# A nanobody against an actinomycete polyketide cyclase family protein

## The target surface

Let's begin with the surface our binder covers. It is mostly helical, with nonpolar side chains lying among polar and charged ones, and it belongs to an actinomycete protein of the polyketide cyclase / dehydrase and lipid transport family.

Here is the target: MVDSTWICARPAVVAAIVADPANWRRWWPELDLEADELRGDKGVRWTVRPTASGESGSMEIWLEPAFDGVVLHYFLRVDAAGDRPMQRRRQTRLTHFHRRRAKGTFWALADQLDPSRTARIGAPR

And here is the starting nanobody: QVQLQESGGGLVQPGGSLRLSCAASGFTGDVIYESWVRQAPGEGREWVSGILAKNGATDYADSVKGRFTIARDNVKNTLYLLMDSLKSDDTAVYYCAKLFKFTTDGTVTFYWSWGQGTQVTVSS

Predicted complex (target, then binder):
Amino acid sequence: MVDSTWICARPAVVAAIVADPANWRRWWPELDLEADELRGDKGVRWTVRPTASGESGSMEIWLEPAFDGVVLHYFLRVDAAGDRPMQRRRQTRLTHFHRRRAKGTFWALADQLDPSRTARIGAPR
Amino acid sequence: QVQLQESGGGLVQPGGSLRLSCAASGFTGDVIYESWVRQAPGEGREWVSGILAKNGATDYADSVKGRFTIARDNVKNTLYLLMDSLKSDDTAVYYCAKLFKFTTDGTVTFYWSWGQGTQVTVSS
Repeated sequence: MVDSTWICARPAVVAAIVADPANWRRWWPELDLEADELRGDKGVRWTVRPTASGESGSMEIWLEPAFDGVVLHYFLRVDAAGDRPMQRRRQTRLTHFHRRRAKGTFWALADQLDPSRTARIGAPR
Repeated sequence: QVQLQESGGGLVQPGGSLRLSCAASGFTGDVIYESWVRQAPGEGREWVSGILAKNGATDYADSVKGRFTIARDNVKNTLYLLMDSLKSDDTAVYYCAKLFKFTTDGTVTFYWSWGQGTQVTVSS
């Protein structure tokens, strides 16, 4: 599945945030991720290590500079164990779940990283 | 609550120099990015320069490269903008803006804090 989000922030700022492993565990607590490639300002590629059911795959954030910001392209692919394709019903459920979370996560990031924003979520008074 | 206060603005002749300061006080989360943004009369906000906390990398808008220097004093917890070879086009209100990361109950949030700005006027 693929999702794209416009972020009105400096590319280097977005790159530094997506490259931080502490953020990955908070954003994707159920995924077992191993970074394959740190691409600096271009983003990150991960291997998604096998689940209990043996499902594995790949995840990528690709950062495309555009205008006064960056387009964050999120890619997730999860395959069944071995060479067999995943069952269609399960594939549809996983795609729906991950699309909803991707939208939630990256829309919040876009809102929070826009330098015109003055409100803070969770900040102490 | 983070409070940012700029200082060091003023009136200067073309070719002159100024040093802007931004002092931070109050509770802070982890700093991600520190920057200077300016706004000329009747214009939108323009990013001027920034520094990444992770590795200290700096960058500048093309309009100020080679003339402005961003620097941080970790002892004083103060961000600086050293402006040389000032031009009339540099006339603006200059803002300090910093991006913070805050973590509560495993939730990560990011937020900006802005100073009130300091006026820089380059008169010909």

Numbering runs sequentially along each chain, without an antibody numbering scheme. Every structure and every change in binding I describe is computed by a model, and none is measured.

The nanobody reaches the target with its three variable loops, CDR1, CDR2 and CDR3, and with some framework. We compare each mutant with the working design, meaning the best so far, and at first that is the starting sequence.

## Aromatic and aliphatic contacts of CDR3 and CDR2

Take phenylalanine 110 to histidine, in CDR3. This mutant is predicted to be a far weaker binder than the working design. Phe110 rests against the target's Ile17, Leu109 and Leu113, and makes a backbone hydrogen bond to Gln112. Histidine keeps a ring, but a smaller, polar one that probably suits those oily neighbours poorly. The model cannot place the mutant with confidence.

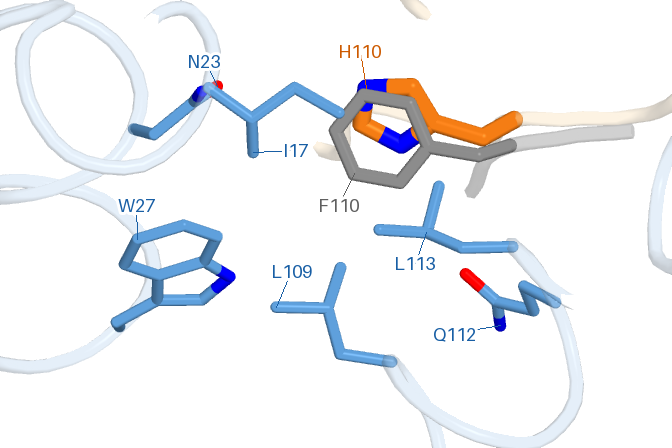
Phenylalanine 110 to histidine, laid onto the working design's pose, with the old side chain gray, the new one orange, and target residues including Ile17, Leu109 and Leu113 blue. These views use one predicted model apiece and draw its polar contacts as dashes; the text goes by what most predictions agree on, which may be fewer bonds.

Once we change phenylalanine 110 to asparagine, the nanobody is expected to bind much more loosely. There is no dependable pose to inspect, but a short amide has little to offer the nonpolar patch that phenylalanine covers. Both replacements suggest a need for hydrophobic bulk.

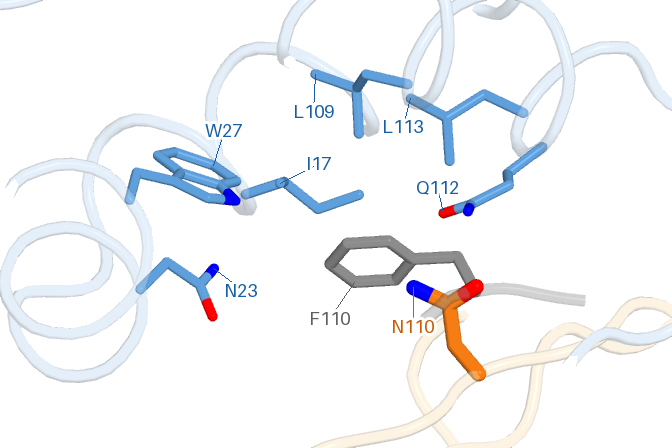
Phenylalanine 110 to asparagine, overlaid on the working design near target Ile17, Leu109 and Leu113.

In CDR2, leucine 52 to glycine strongly disfavors predicted binding. Leu52 lies against Ala12 and Val13 on a target helix. Glycine removes the side chain and frees the backbone, and with the mutant's placement uncertain, either effect could be responsible.

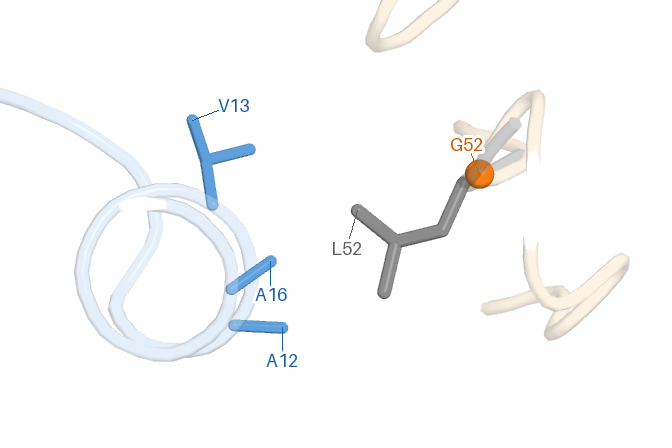
Leucine 52 to glycine, overlaid on the working design near target Ala12, Val13 and Ala16.

Back in CDR3, leucine 99 to glycine gives a far weaker binder in the model. Leu99 meets the target's Leu113, one hydrocarbon side chain shielding another from water. No reliable complex emerges, but glycine would presumably leave a gap there.

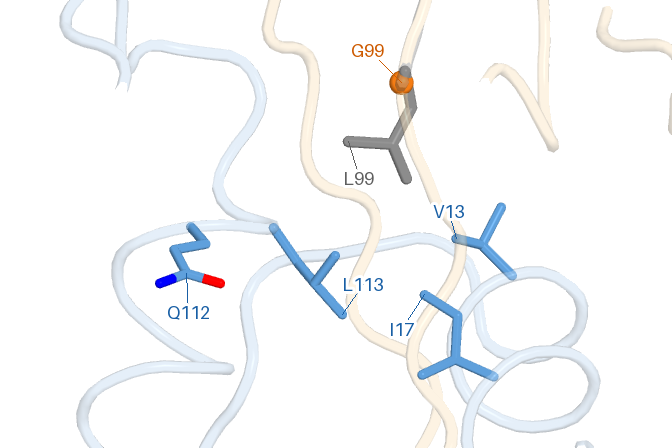
Leucine 99 to glycine, set on the working design's pose beside target Val13, Ile17 and Leu113.

With leucine 99 to glutamate, the nanobody is predicted to hold the target much more loosely. Glutamate has roughly leucine's size, but would bring a negative charge up to the target's Leu113. Stripping water from a charge is costly, which is a plausible explanation, although the new contacts are unresolved.

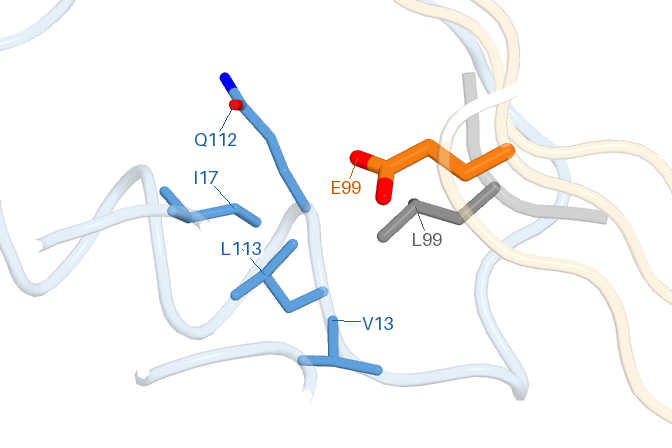
Leucine 99 to glutamate, set on the working design's pose beside target Val13, Ile17 and Leu113.

Further along CDR3, tryptophan 112 to histidine weighs heavily against computed binding. The binder's Trp112 hydrogen bonds to the backbone of target Leu113 and presses against both Leu113 and Pro115. Histidine can also donate a hydrogen bond, but its smaller ring may lack the reach and packing surface. Its modelled position is too uncertain to tell us.

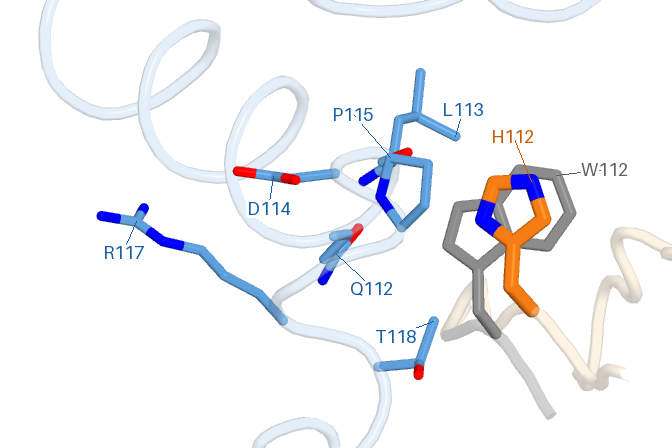
Tryptophan 112 to histidine, with target residues including Leu113, Pro115 and Thr118.

The leucine 52 to tyrosine mutant is expected to be a much weaker binder than the working design. Where leucine fits against target Ala12 and Val13, a long, rigid phenol may be hard to accommodate. We get no trustworthy pose, but alongside glycine, this suggests that size and shape both matter.

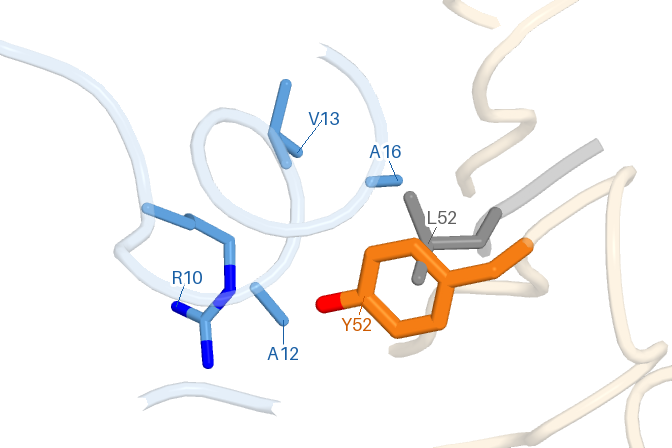
Leucine 52 to tyrosine, with target Arg10, Ala12, Val13 and Ala16.

## CDR3 on either side of Phe110

Once we change threonine 109 to proline, modelled binding becomes far looser. Thr109 only grazes the target's Gln112 and Ile121, so its contacts don't explain this, and the mutant has no settled pose. Proline restricts the backbone and lacks an amide hydrogen, so it may distort the stretch of CDR3 that presents Phe110.

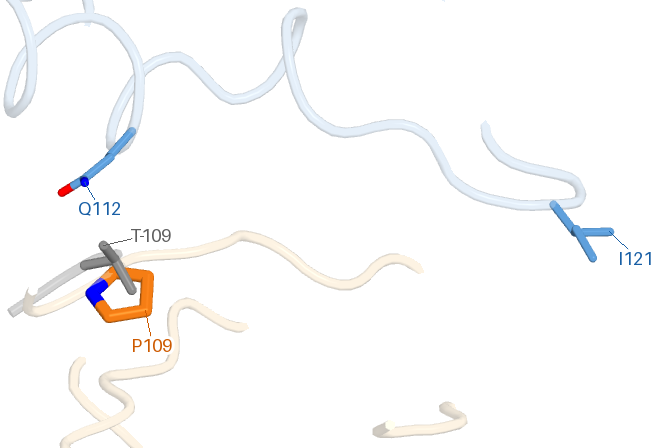
Threonine 109 to proline, with target Gln112 and Ile121.

Tryptophan 112 to methionine sharply disfavors predicted binding. Methionine is hydrophobic, but its side chain cannot donate tryptophan's hydrogen bond to the backbone of target Leu113, and it has no flat face to lay against Pro115. The new arrangement is uncertain, but taken with histidine, this suggests that the site needs a broad ring and a donor together.

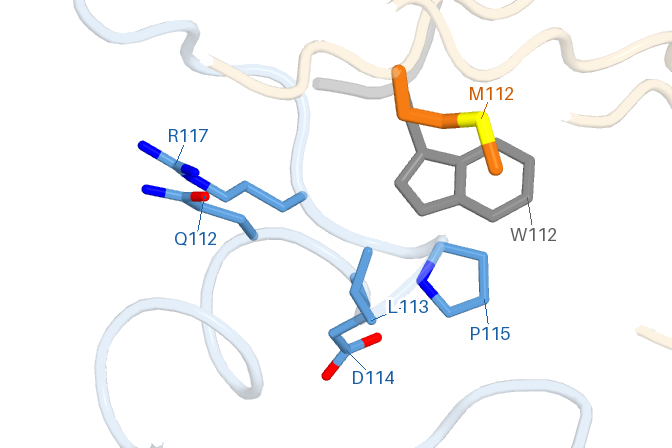
Tryptophan 112 to methionine, overlaid on the working design near target Leu113, Asp114 and Pro115.

The valine 108 to asparagine mutant is computed to bind more weakly than the working design. Val108 leans on the target's Arg26. Asparagine keeps that contact and adds hydrogen bonds to Asn23 and Arg26, while binder Phe110 gains packing against target Gln112. However, binder Lys101 loses its hydrogen bond to Asn23, and binder Leu52 loses touch with target Val13. The new bonds apparently do not repay those losses, so it pays to look across the whole interface.

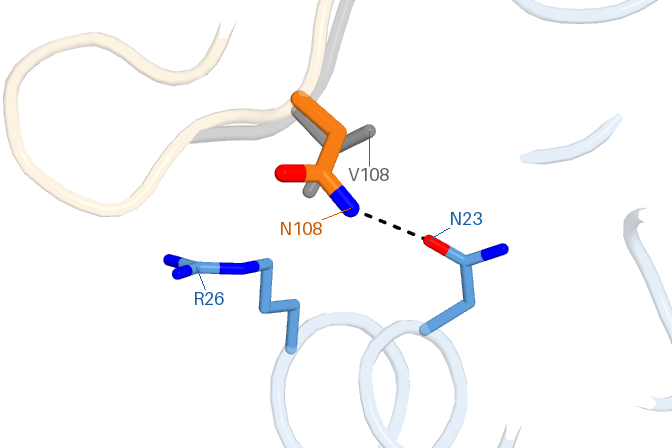
Valine 108 to asparagine, with target Asn23 and Arg26.

## Around the target's Val13 and Leu113

With leucine 52 to histidine, the nanobody is expected to bind far more loosely. Leucine's partners, target Ala12 and Val13, have no side-chain groups that could hydrogen bond with histidine's nitrogens. We cannot say where the ring ends up, but both its polarity and its flat shape may be a poor match.

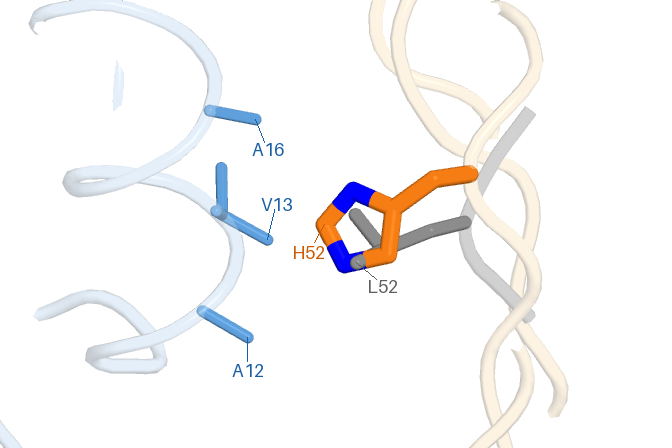
Leucine 52 to histidine, with target Ala12, Val13 and Ala16.

In CDR1, tyrosine 33 to arginine works strongly against modelled binding. Tyr33 sits against the target's Arg10 and Val13. The replacement removes that aromatic surface and would bring a second positive charge close to Arg10. Repulsion and lost packing are both reasonable inferences, though we have no firm structure to separate them.

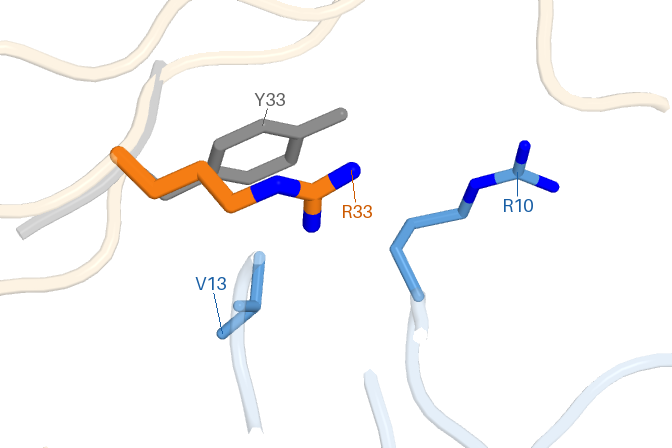
Tyrosine 33 to arginine, laid onto the working design's pose beside target Arg10 and Val13.

The leucine 99 to tryptophan mutant is predicted to be a much weaker binder. Tryptophan could offer target Leu113 a nonpolar surface, as leucine does, but its double ring may be too large for the space. The model leaves its contacts in doubt. Together with glycine and glutamate, it points to a position that needs a medium-sized hydrocarbon.

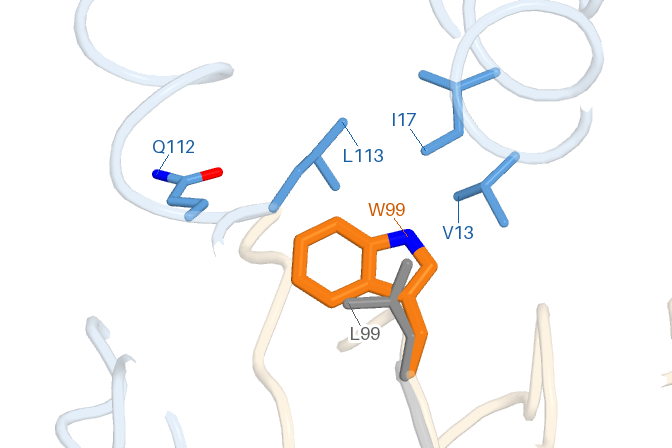
Leucine 99 to tryptophan, set on the working design's pose beside target Val13, Ile17 and Leu113.

## CDR3 at the target's Arg26

Once we change valine 108 to isoleucine, the nanobody is predicted to bind far more tightly. Valine rests on target Arg26 alone, whereas isoleucine, one carbon larger, reaches Asn23 as well. Even polar residues offer surface to pack against, and the comparison with asparagine suggests that a snug nonpolar fit is worth more here than extra hydrogen bonds. This mutant replaces the starting sequence as our working design.

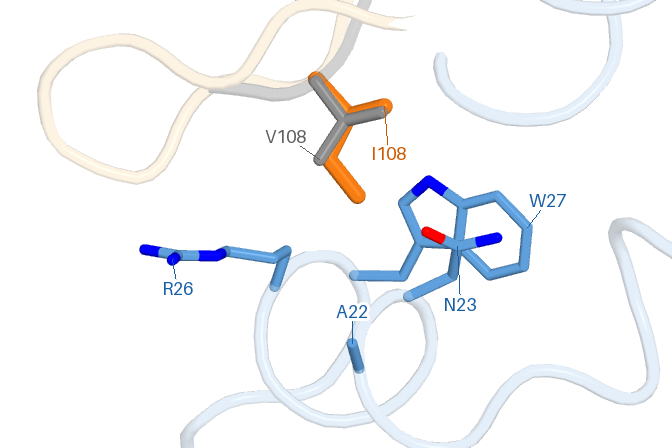
Valine 108 to isoleucine, with target Ala22, Asn23, Arg26 and Trp27.

On that background, glycine 106 to isoleucine favors computed binding. Both glycine and isoleucine only brush the target's Arg26, so direct contact doesn't explain the gain. The new contacts are elsewhere: binder Lys54 meets target Ala16, binder Thr104 makes a backbone hydrogen bond to Arg26, and binder Phe110 reaches target Trp27. Replacing a flexible glycine may steady the loop in a shape that fits better. We keep this replacement too.

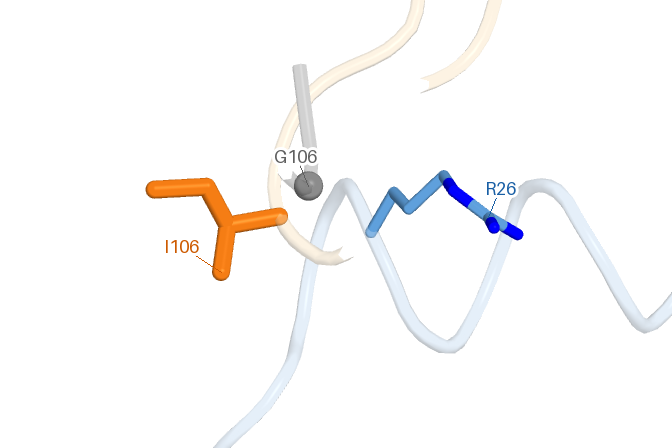
Glycine 106 to isoleucine, with target Arg26.

## The whole interface

The best design overall carries valine 108 to isoleucine and glycine 106 to isoleucine. It is predicted to bind far better than the start, and the model is confident of its interface.

Here is its sequence: QVQLQESGGGLVQPGGSLRLSCAASGFTGDVIYESWVRQAPGEGREWVSGILAKNGATDYADSVKGRFTIARDNVKNTLYLLMDSLKSDDTAVYYCAKLFKFTTDITITFYWSWGQGTQVTVSS

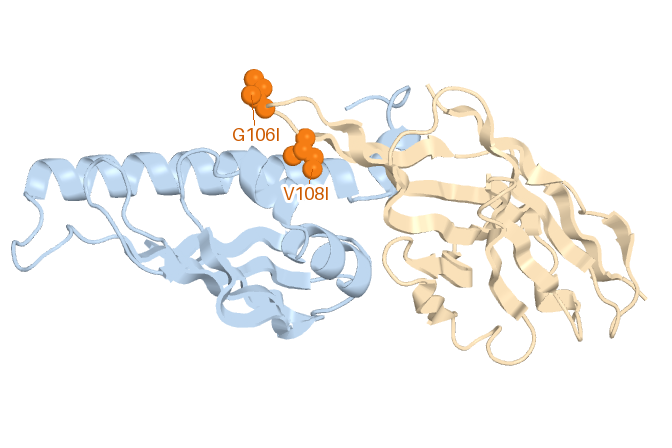
The whole final complex, with the target pale blue, the binder pale orange, and the side chains of binder Ile106 and Ile108 as orange spheres.

So what does this target want from a binder? The predictions favor closely fitted hydrophobic side chains along its helices: phenylalanine at binder position 110 against target Ile17, Trp27, Leu109 and Leu113, leucine at 99 against Leu113, and leucine at 52 against Ala12 and Val13. They favor tyrosine at 33 beside target Arg10, and tryptophan at 112, which supplies both a broad ring and a hydrogen bond. Near target Arg26 they prefer isoleucine at 108, apparently for packing, and at 106, perhaps for loop shape.

Around that core, the final model has salt bridges from binder Lys101 to target Asp20 and from binder Asp59 to target Arg10, though no mutant tests them directly.

The predictions argue against shrinking either leucine to glycine or swapping it for a bulky ring, against polar or charged groups on the nonpolar patches, and against histidine or methionine at 112, arginine at 33, proline at 109 and asparagine at 108. What they favor is an intact hydrophobic core, with a closer fit where CDR3 meets the helix bearing Arg26.